# A nanobody against an AlpA family phage regulatory protein

The starting design was a 123-residue nanobody (VHH) set against an AlpA family phage regulatory protein from an unclassified Colwellia, with CDR2 making most of the contact. All structures and binding outcomes here were computed from models of the complex, not measured.

Target sequence: MLFTSNKSKEHNCNVVSERQPVDRIIRIDEMIRLLNVSRVTLYRWSRNGTFIKPIIYNNRTIGWAQRDYEDWLNRV

Starting design: QVQLQESGGGLVQAGGSLRLSCTASGRTSRILRMGWFRQAPGKEREFVATVYRVVGETDYADSVKGRFTISRDNAKNTVYLQMNSLKPEDTAVYYCAAELPGQPFSVGGIDYWGQGTQVTVSS

Predicted starting complex, target first:
């Protein structure tokens, strides 16, 4: 299998110091790949309250904070 | 880092029912979804049913829709497969599967497998 979750592709450049973490934004196309869902399914989950609140700018979904995604995934 | 333990397989007459269980242990908070695959003798392992752990959304293979129901109990890290109206063609080894984010829910994308439980449906 060429795509394994254990292989780090490029965490080789940590430009952020340990004292100043950066909360990156997970864009729609990355979230689709992470959750293995269609764009329609992701939209539905975002609208019906079963998924986390997106970041919205100018009435468009920009994406989700990585911290919010990790918190969501860790729910029991 | 995740172990899956299946139970509930056995021999049943056609038209009967069985309930399979699968309990996950270890680092279960990383699991995106769990589900069931099955493999009949001489055939490739095929998808049966899946449930997303957090949201609870389900999906099924066409061949089992209306007869099988997948459910979960997150407090117990357990998924269940209720199998009703069983047919001889449902005879197979049933495997529990767990998937981490970023992988397709397919044989090649599954991160953890159980050891399998035999289901035999006699006519």
């Amino acid at each position: 299998m060429l795509f394994t979750s254990n292989k780090s592709k490029e965490h080789n450049c940590n430009v952020v110091s340990e004292r100043q973490p950066v909360d990156r934004i997970i864009r729609i196309d990355e979230m689709i790949r992470l959750l293995n869902v269609s764009r329609v399914t992701l939209y539905r989950w975002s609208r019906n309250g079963t998924f986390i609140k997106p970041i919205i700018y100018n009435n468009r979904t920009i994406g989700w904070a990585q911290r919010d995604y990790e918190d969501w995934l860790n729910r029991v | 880092q995740v172990q899956l333990q299946e139970s509930g397989g056995g021999l049943v007459q056609a038209g009967g029912s069985l309930r399979l269980s699968c309990t996950a242990s270890g680092r279960t908070s990383r699991i995106l979804r769990m589900g069931w695959f099955r493999q009949a003798p001489g055939k490739e392992r095929e998808f049966v049913a899946t449930v997303y752990r957090v949201v609870g959304e389900t999906d099924y293979a066409d061949s089992v829709k209306g007869r099988f129901t997948i459910s979960r109990d997150n407090a117990k890290n357990t998924v269940y497969l209720q199998m009703n109206s069983l047919k001889p063609e449902d005879t197979a080894v049933y495997y529990c599967a767990a998937e981490l984010p970023g992988q397709p829910f397919s044989v090649g994308g599954i991160d953890y497998w159980g050891q399998g439980t035999q289901v035999t449906v006699s006519s």

Numbering is sequential along each chain, with no antibody scheme. In CDR2, Tyr52 hydrogen-bonded to the backbone of target Leu35 and Asn36 and lay against Val37 and Trp45. Binder Arg53 bonded to the backbone of target Leu73 and Arg75, while binder Val54 and Val55 together covered target Trp45, Thr50, Trp72 and Arg75. Binder Glu57 engaged target Arg44 and Trp45.

Around this core, CDR1's Leu32 and Arg33 touched target Leu35 and Asn36, CDR3's Pro101 and Gly102 met target Leu34, and framework Asn74 rested on target Val76.

## CDR1, the CDR2 tip and the base of CDR3

The first design combined S29T and V54D. Binder Ser29 had grazed target Leu73 and Asn74, and binder Val54 had rested against target Trp72 and Arg75. As a result of the pair, predicted affinity decreased sharply. The binder could not be placed reliably. A carboxylate beside a tryptophan ring plausibly paid heavily for shedding water, though the two mutations were not separated.

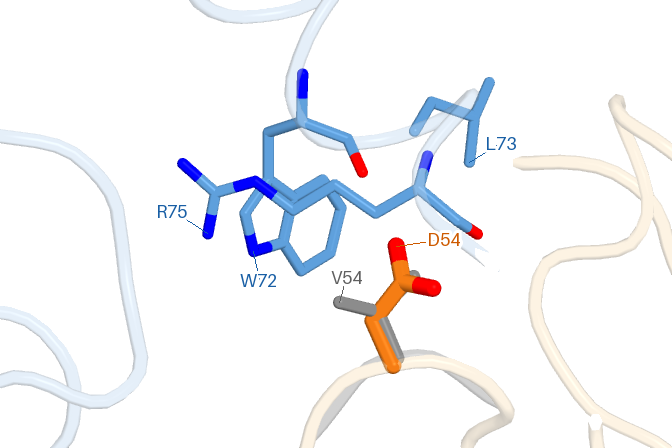
V54D laid onto the earlier pose, with the old side chain gray, the new one orange, and target Trp72, Leu73 and Arg75 blue. Each close-up shows one of several predicted models, with close polar atoms joined by dashes; a bond that most other predictions lack is treated as absent in the text.

D111L replaced a CDR3 aspartate that had no lasting contact with the target. Carrying it, the binder was predicted to bind far worse than the starting design. No dependable pose emerged. Contacts do not explain the loss, but the aspartate may have helped shape CDR3 from its base.

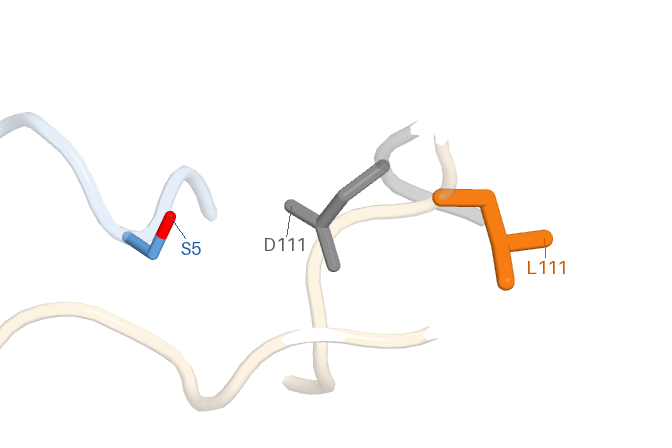
D111L laid onto the earlier pose, with target Ser5.

I110P changed the neighboring isoleucine, which also made no regular contact. In silico, this variant's affinity improved over the starting design, and I110P was carried forward. The proline did not engage the target either. Its ring restricts the backbone, so it may have steadied CDR3 in a useful shape.

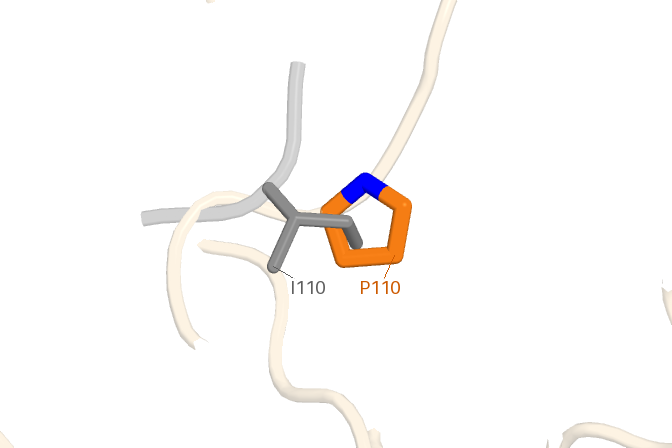
I110P, with no target residue near enough to draw.

S29A and I31A trimmed two CDR1 side chains. Ser29 had brushed target Leu73 and Asn74, and Ile31 had just reached that same leucine. Scoring the pair suggested much poorer binding than the best design so far. Neither alanine held a contact, and the binder shifted, parting its Val54 from target Leu73 and its Val55 from target Trp72. One or both original residues may have helped seat CDR2.

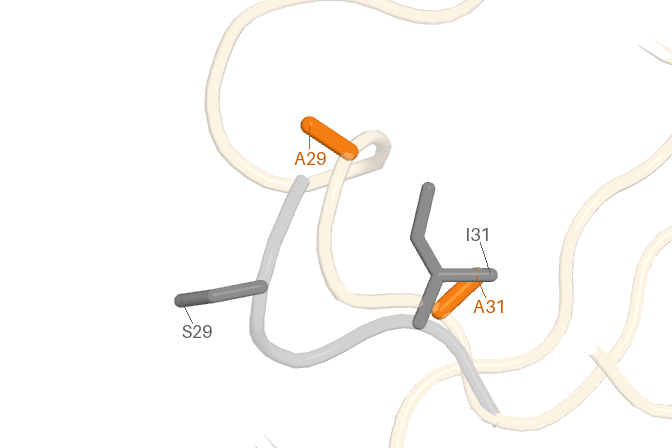
S29A and I31A, with the old binder laid onto the new pose and no target residue near enough to draw.

The next design paired S29R, at that lightly touching serine, with R53P, where the arginine had hydrogen-bonded to the backbone of target Leu73 and Arg75. Relative to the best design so far, these made the nanobody a far poorer predicted binder. Its Arg29 only skimmed target Leu73, Asn74 and Val76, and its Pro53 held no contact. In the shifted pose, binder Arg33 gained a hydrogen bond to target Asn36's backbone, while binder Val54 left target Arg75. Arginine suits the exposed carbonyls at a helix end, whereas proline cannot donate a hydrogen bond, making R53P the likelier cause.

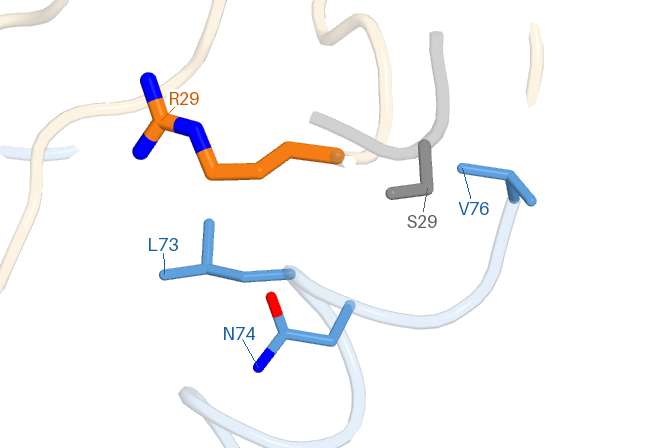
S29R beside target Leu73, Asn74 and Val76, with the old binder laid onto the new pose.

## Position 52 and the flanking loops

Y52F came with P101I. Binder Tyr52 had bonded to the backbone of target Leu35 and Asn36 and leaned on Val37 and Trp45, while binder Pro101 had covered target Leu34 and Leu73. This variant gave a large loss in predicted affinity. Both new side chains kept the nonpolar contacts, but the hydroxyl's hydrogen bonds disappeared and the pose moved. This design alone could not distinguish the effect of losing the hydroxyl from that of losing the proline's rigidity.

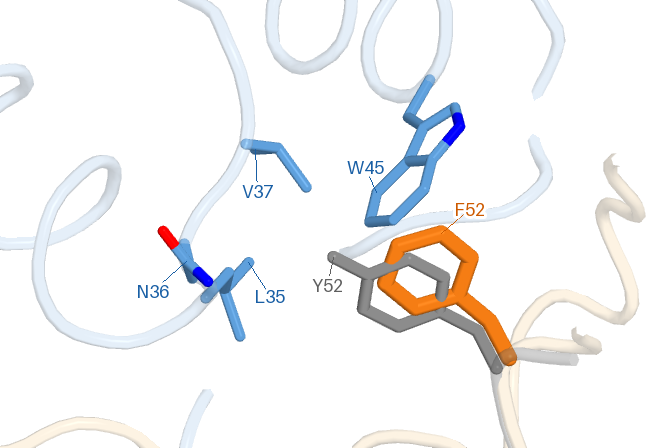
Y52F beside target Leu35, Asn36, Val37 and Trp45.

R30L and R33P replaced two CDR1 arginines, the first salt-bridged to target Glu70 and the second by now only grazing target Asn36. As a result, computed affinity fell steeply. The model settled on no clear arrangement. Leucine cannot pair with glutamate, and proline may have distorted the end of CDR1, so either could have been responsible.

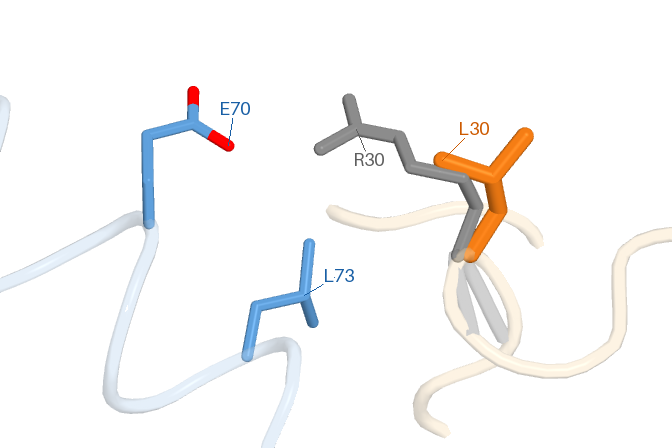
R30L laid onto the earlier pose, with target Glu70 and Leu73.

Y52W and V55F enlarged two CDR2 residues that shared target Trp45. The tyrosine had also met target Leu35, Asn36 and Val37, and the valine target Thr50 and Trp72. Carrying both mutations, the binder was expected to bind much worse than the best design so far. Its position on the target became uncertain. Two bulkier rings may have been more than the space around Trp45 could take.

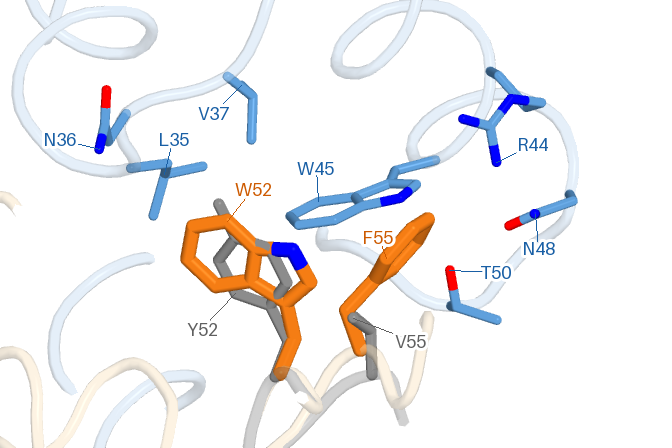
Y52W and V55F laid onto the earlier pose, with target residues including Val37, Arg44, Trp45 and Thr50.

P101N, made alone, replaced the CDR3 proline lying against target Leu34 and Leu73. In silico, affinity declined sharply relative to the best design so far. No reliable complex was found. A polar amide is a poor partner for two leucines. Since the design with nonpolar isoleucine here also lost ground, the proline's hold on the backbone may have mattered too.

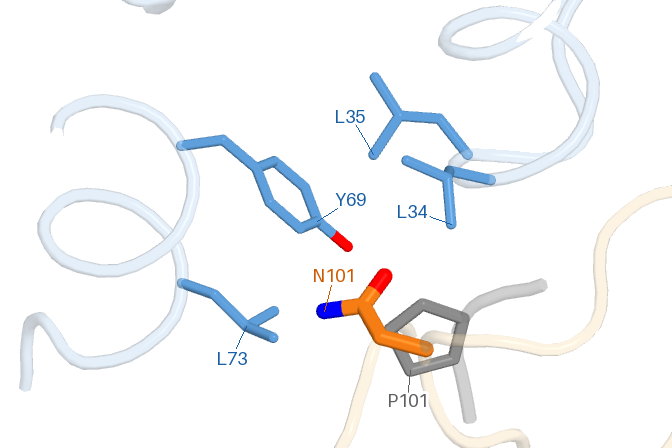
P101N laid onto the earlier pose, with target Leu34, Leu35, Tyr69 and Leu73.

L32F and Y52I changed two binder residues that met target Leu35. The leucine had nestled against it, while the tyrosine had bonded to its backbone and covered target Val37 and Trp45. Scoring this design suggested far poorer binding. There was no trustworthy pose to inspect. Phenylalanine may have crowded position 32, or branched isoleucine may have failed to replace the flat ring at 52.

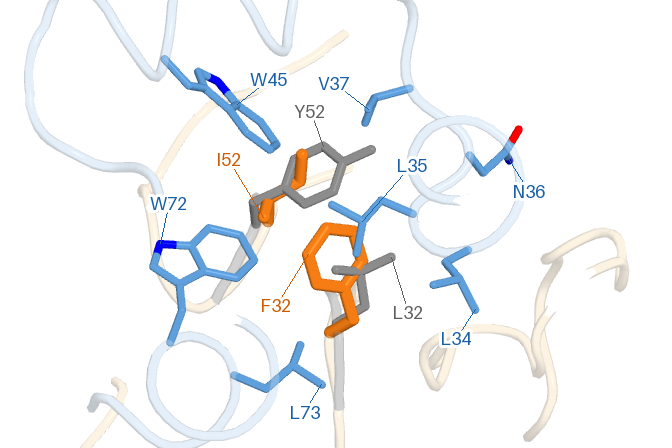
L32F and Y52I among target residues including Leu35, Val37, Trp45 and Trp72.

I31K was combined with Y52F, changing the binder isoleucine that brushed target Leu73 and the tyrosine that bonded to target Leu35 and Asn36. Relative to the best design so far, the pair made the nanobody a much poorer binder in the model. It could not be positioned with confidence. The earlier design that replaced Ile31 had also fared badly, hinting that this side chain supported CDR1, although neither design isolated it.

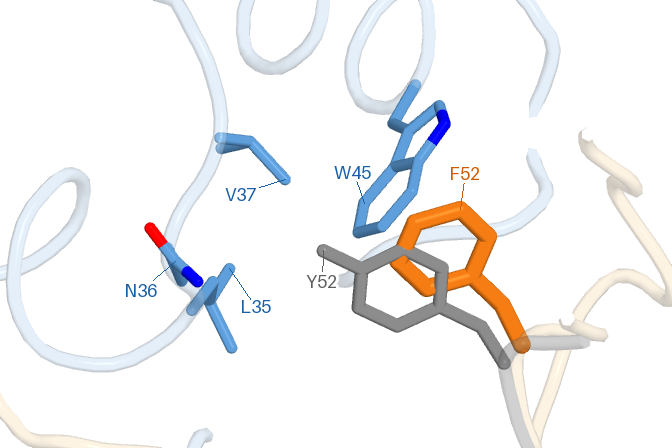
Y52F laid onto the earlier pose, with target Leu35, Asn36, Val37 and Trp45.

L32I and R53Y altered the binder leucine resting on target Leu35 and the arginine bonded to the backbone of target Leu73 and Arg75. The variant showed a large predicted loss of affinity. Its pose was unresolved. Tyrosine cannot reproduce arginine's array of hydrogen-bond donors, which fits the R53P result, but the differently branched isoleucine may also have contributed.

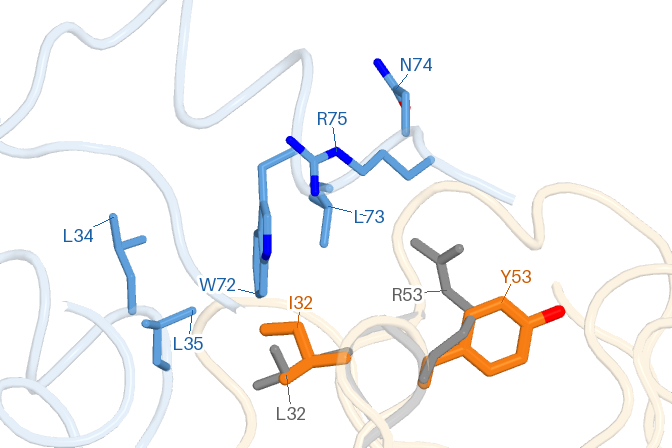
L32I and R53Y laid onto the earlier pose, with target residues including Leu35, Trp72, Leu73 and Arg75.

Y52F was next paired with Q103S. Binder Tyr52 had its contacts with target Leu35, Asn36, Val37 and Trp45, while Gln103 in CDR3 had no lasting partner. As a result of these mutations, predicted affinity increased, and both were carried forward alongside I110P. Binder Phe52 still lay on target Val37 and Trp45, and binder Ser103 made no regular contact. The hydroxyl's bonds were therefore dispensable in this setting. That casts suspicion on P101I and I31K in the earlier Y52F designs, unless Q103S offset a cost here. The contacts do not explain the gain.

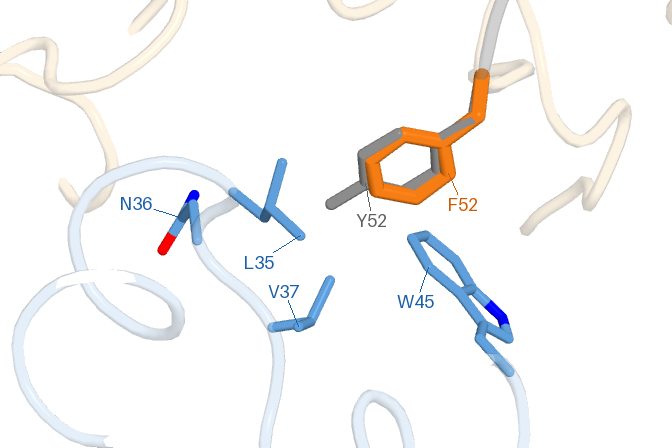
Y52F beside target Leu35, Asn36, Val37 and Trp45.

## The surface around target Trp45

E57S shortened the CDR2 glutamate that formed a salt bridge with target Arg44 and both hydrogen-bonded to and lay against Trp45. Carrying E57S, the binder was predicted to bind far worse than the best design so far. The serine still touched Trp45, but both polar interactions were gone and the pose shifted. The glutamate's charge and reach probably anchored this edge of the interface.

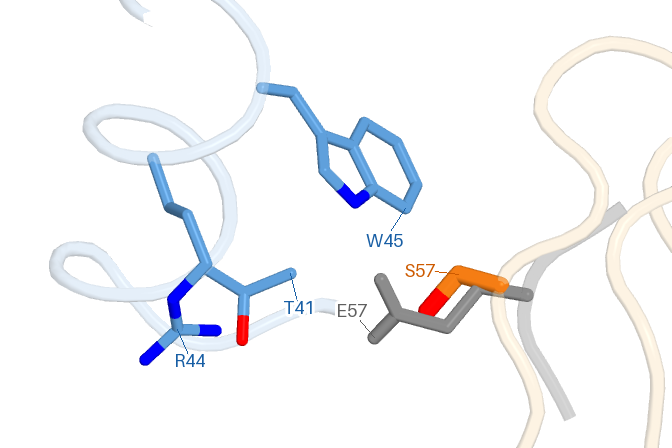
E57S beside target Thr41, Arg44 and Trp45.

V55I was made with E99S. Binder Val55 had sat against target Trp45, Thr50 and Trp72, and binder Glu99 had just reached target Asn36. In silico, this variant's affinity improved over the best design so far, and both mutations were kept. Binder Ile55 retained the valine's contacts and added target Phe51, while binder Ser99 held none. The extra carbon plausibly filled this aromatic pocket more fully, though E99S may share the credit.

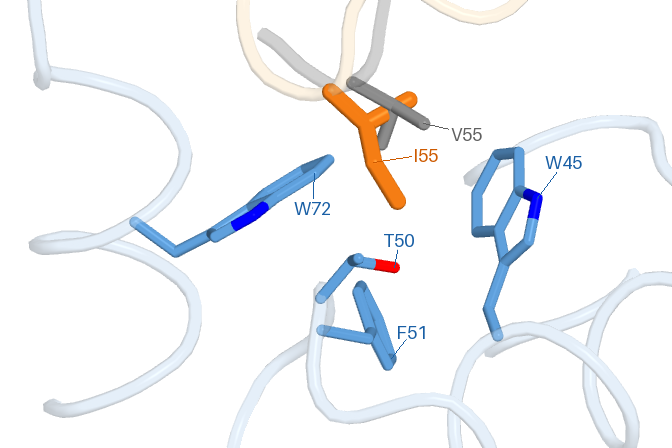
V55I beside target Trp45, Thr50, Phe51 and Trp72.

I55H and G102Q replaced the isoleucine in that pocket and the CDR3 glycine whose backbone hydrogen-bonded to that of target Leu34. Scoring the pair suggested much poorer binding. The model gave no convincing placement. A polar imidazole may have suited the pocket badly, and glutamine may have resisted a backbone shape that glycine adopts easily.

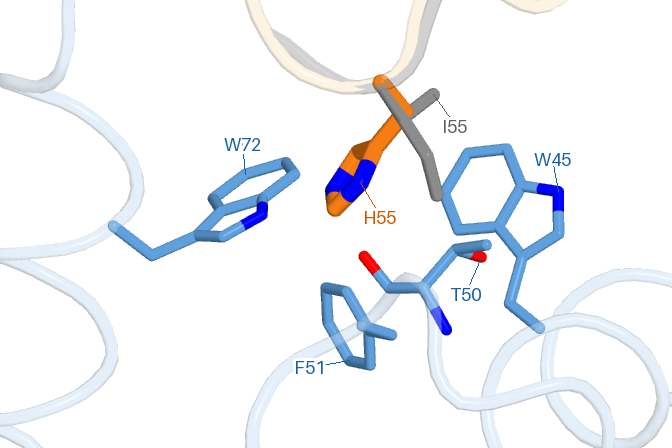
I55H laid onto the earlier pose, with target Trp45, Thr50, Phe51 and Trp72.

## The whole interface

The best design overall carried Y52F, V55I, E99S, Q103S and I110P. It was predicted to bind far better than the starting design, and its interface was modelled with confidence.

Final design: QVQLQESGGGLVQAGGSLRLSCTASGRTSRILRMGWFRQAPGKEREFVATVFRVIGETDYADSVKGRFTISRDNAKNTVYLQMNSLKPEDTAVYYCAASLPGSPFSVGGPDYWGQGTQVTVSS

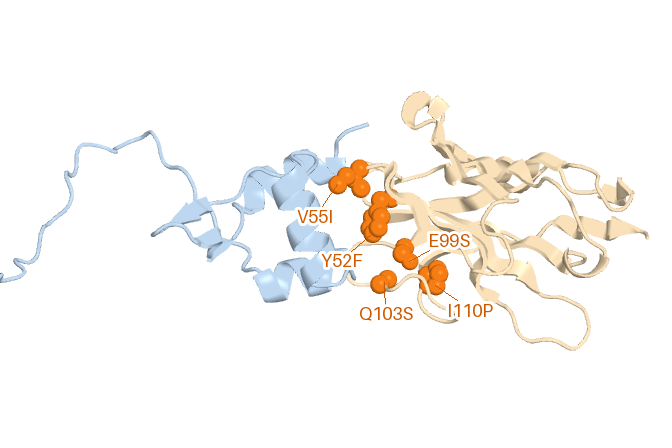
The final complex, with the target pale blue, the binder pale orange and the side chains that differ from the start as orange spheres.

The predictions favored an interface carried by CDR2. At binder position 52 they favored a six-membered aromatic ring against target Val37 and Trp45, with the hydroxyl optional. They favored aliphatic residues at the loop's tip: valine at 54 against target Trp72 and Leu73, and isoleucine at 55 reaching target Phe51. Polar anchors flanked this core, with binder Arg53 on the backbone at the target's last helix end and binder Glu57 on target Arg44 and Trp45.

Outside CDR2, the favored design kept binder Arg30 paired with target Glu70, binder Leu32 on target Leu35 and Trp72, and binder Pro101 and Gly102 against target Leu34. Away from the contacts, the predictions favored proline at 110 and aspartate over leucine at 111.

Single mutations argued most directly against shortening binder Glu57 or putting a polar residue at 101. Paired mutations suggested also avoiding charged or polar groups at 54 and 55, enlarging 52 and 55 together, and replacing binder Ile31, Leu32 or Arg53.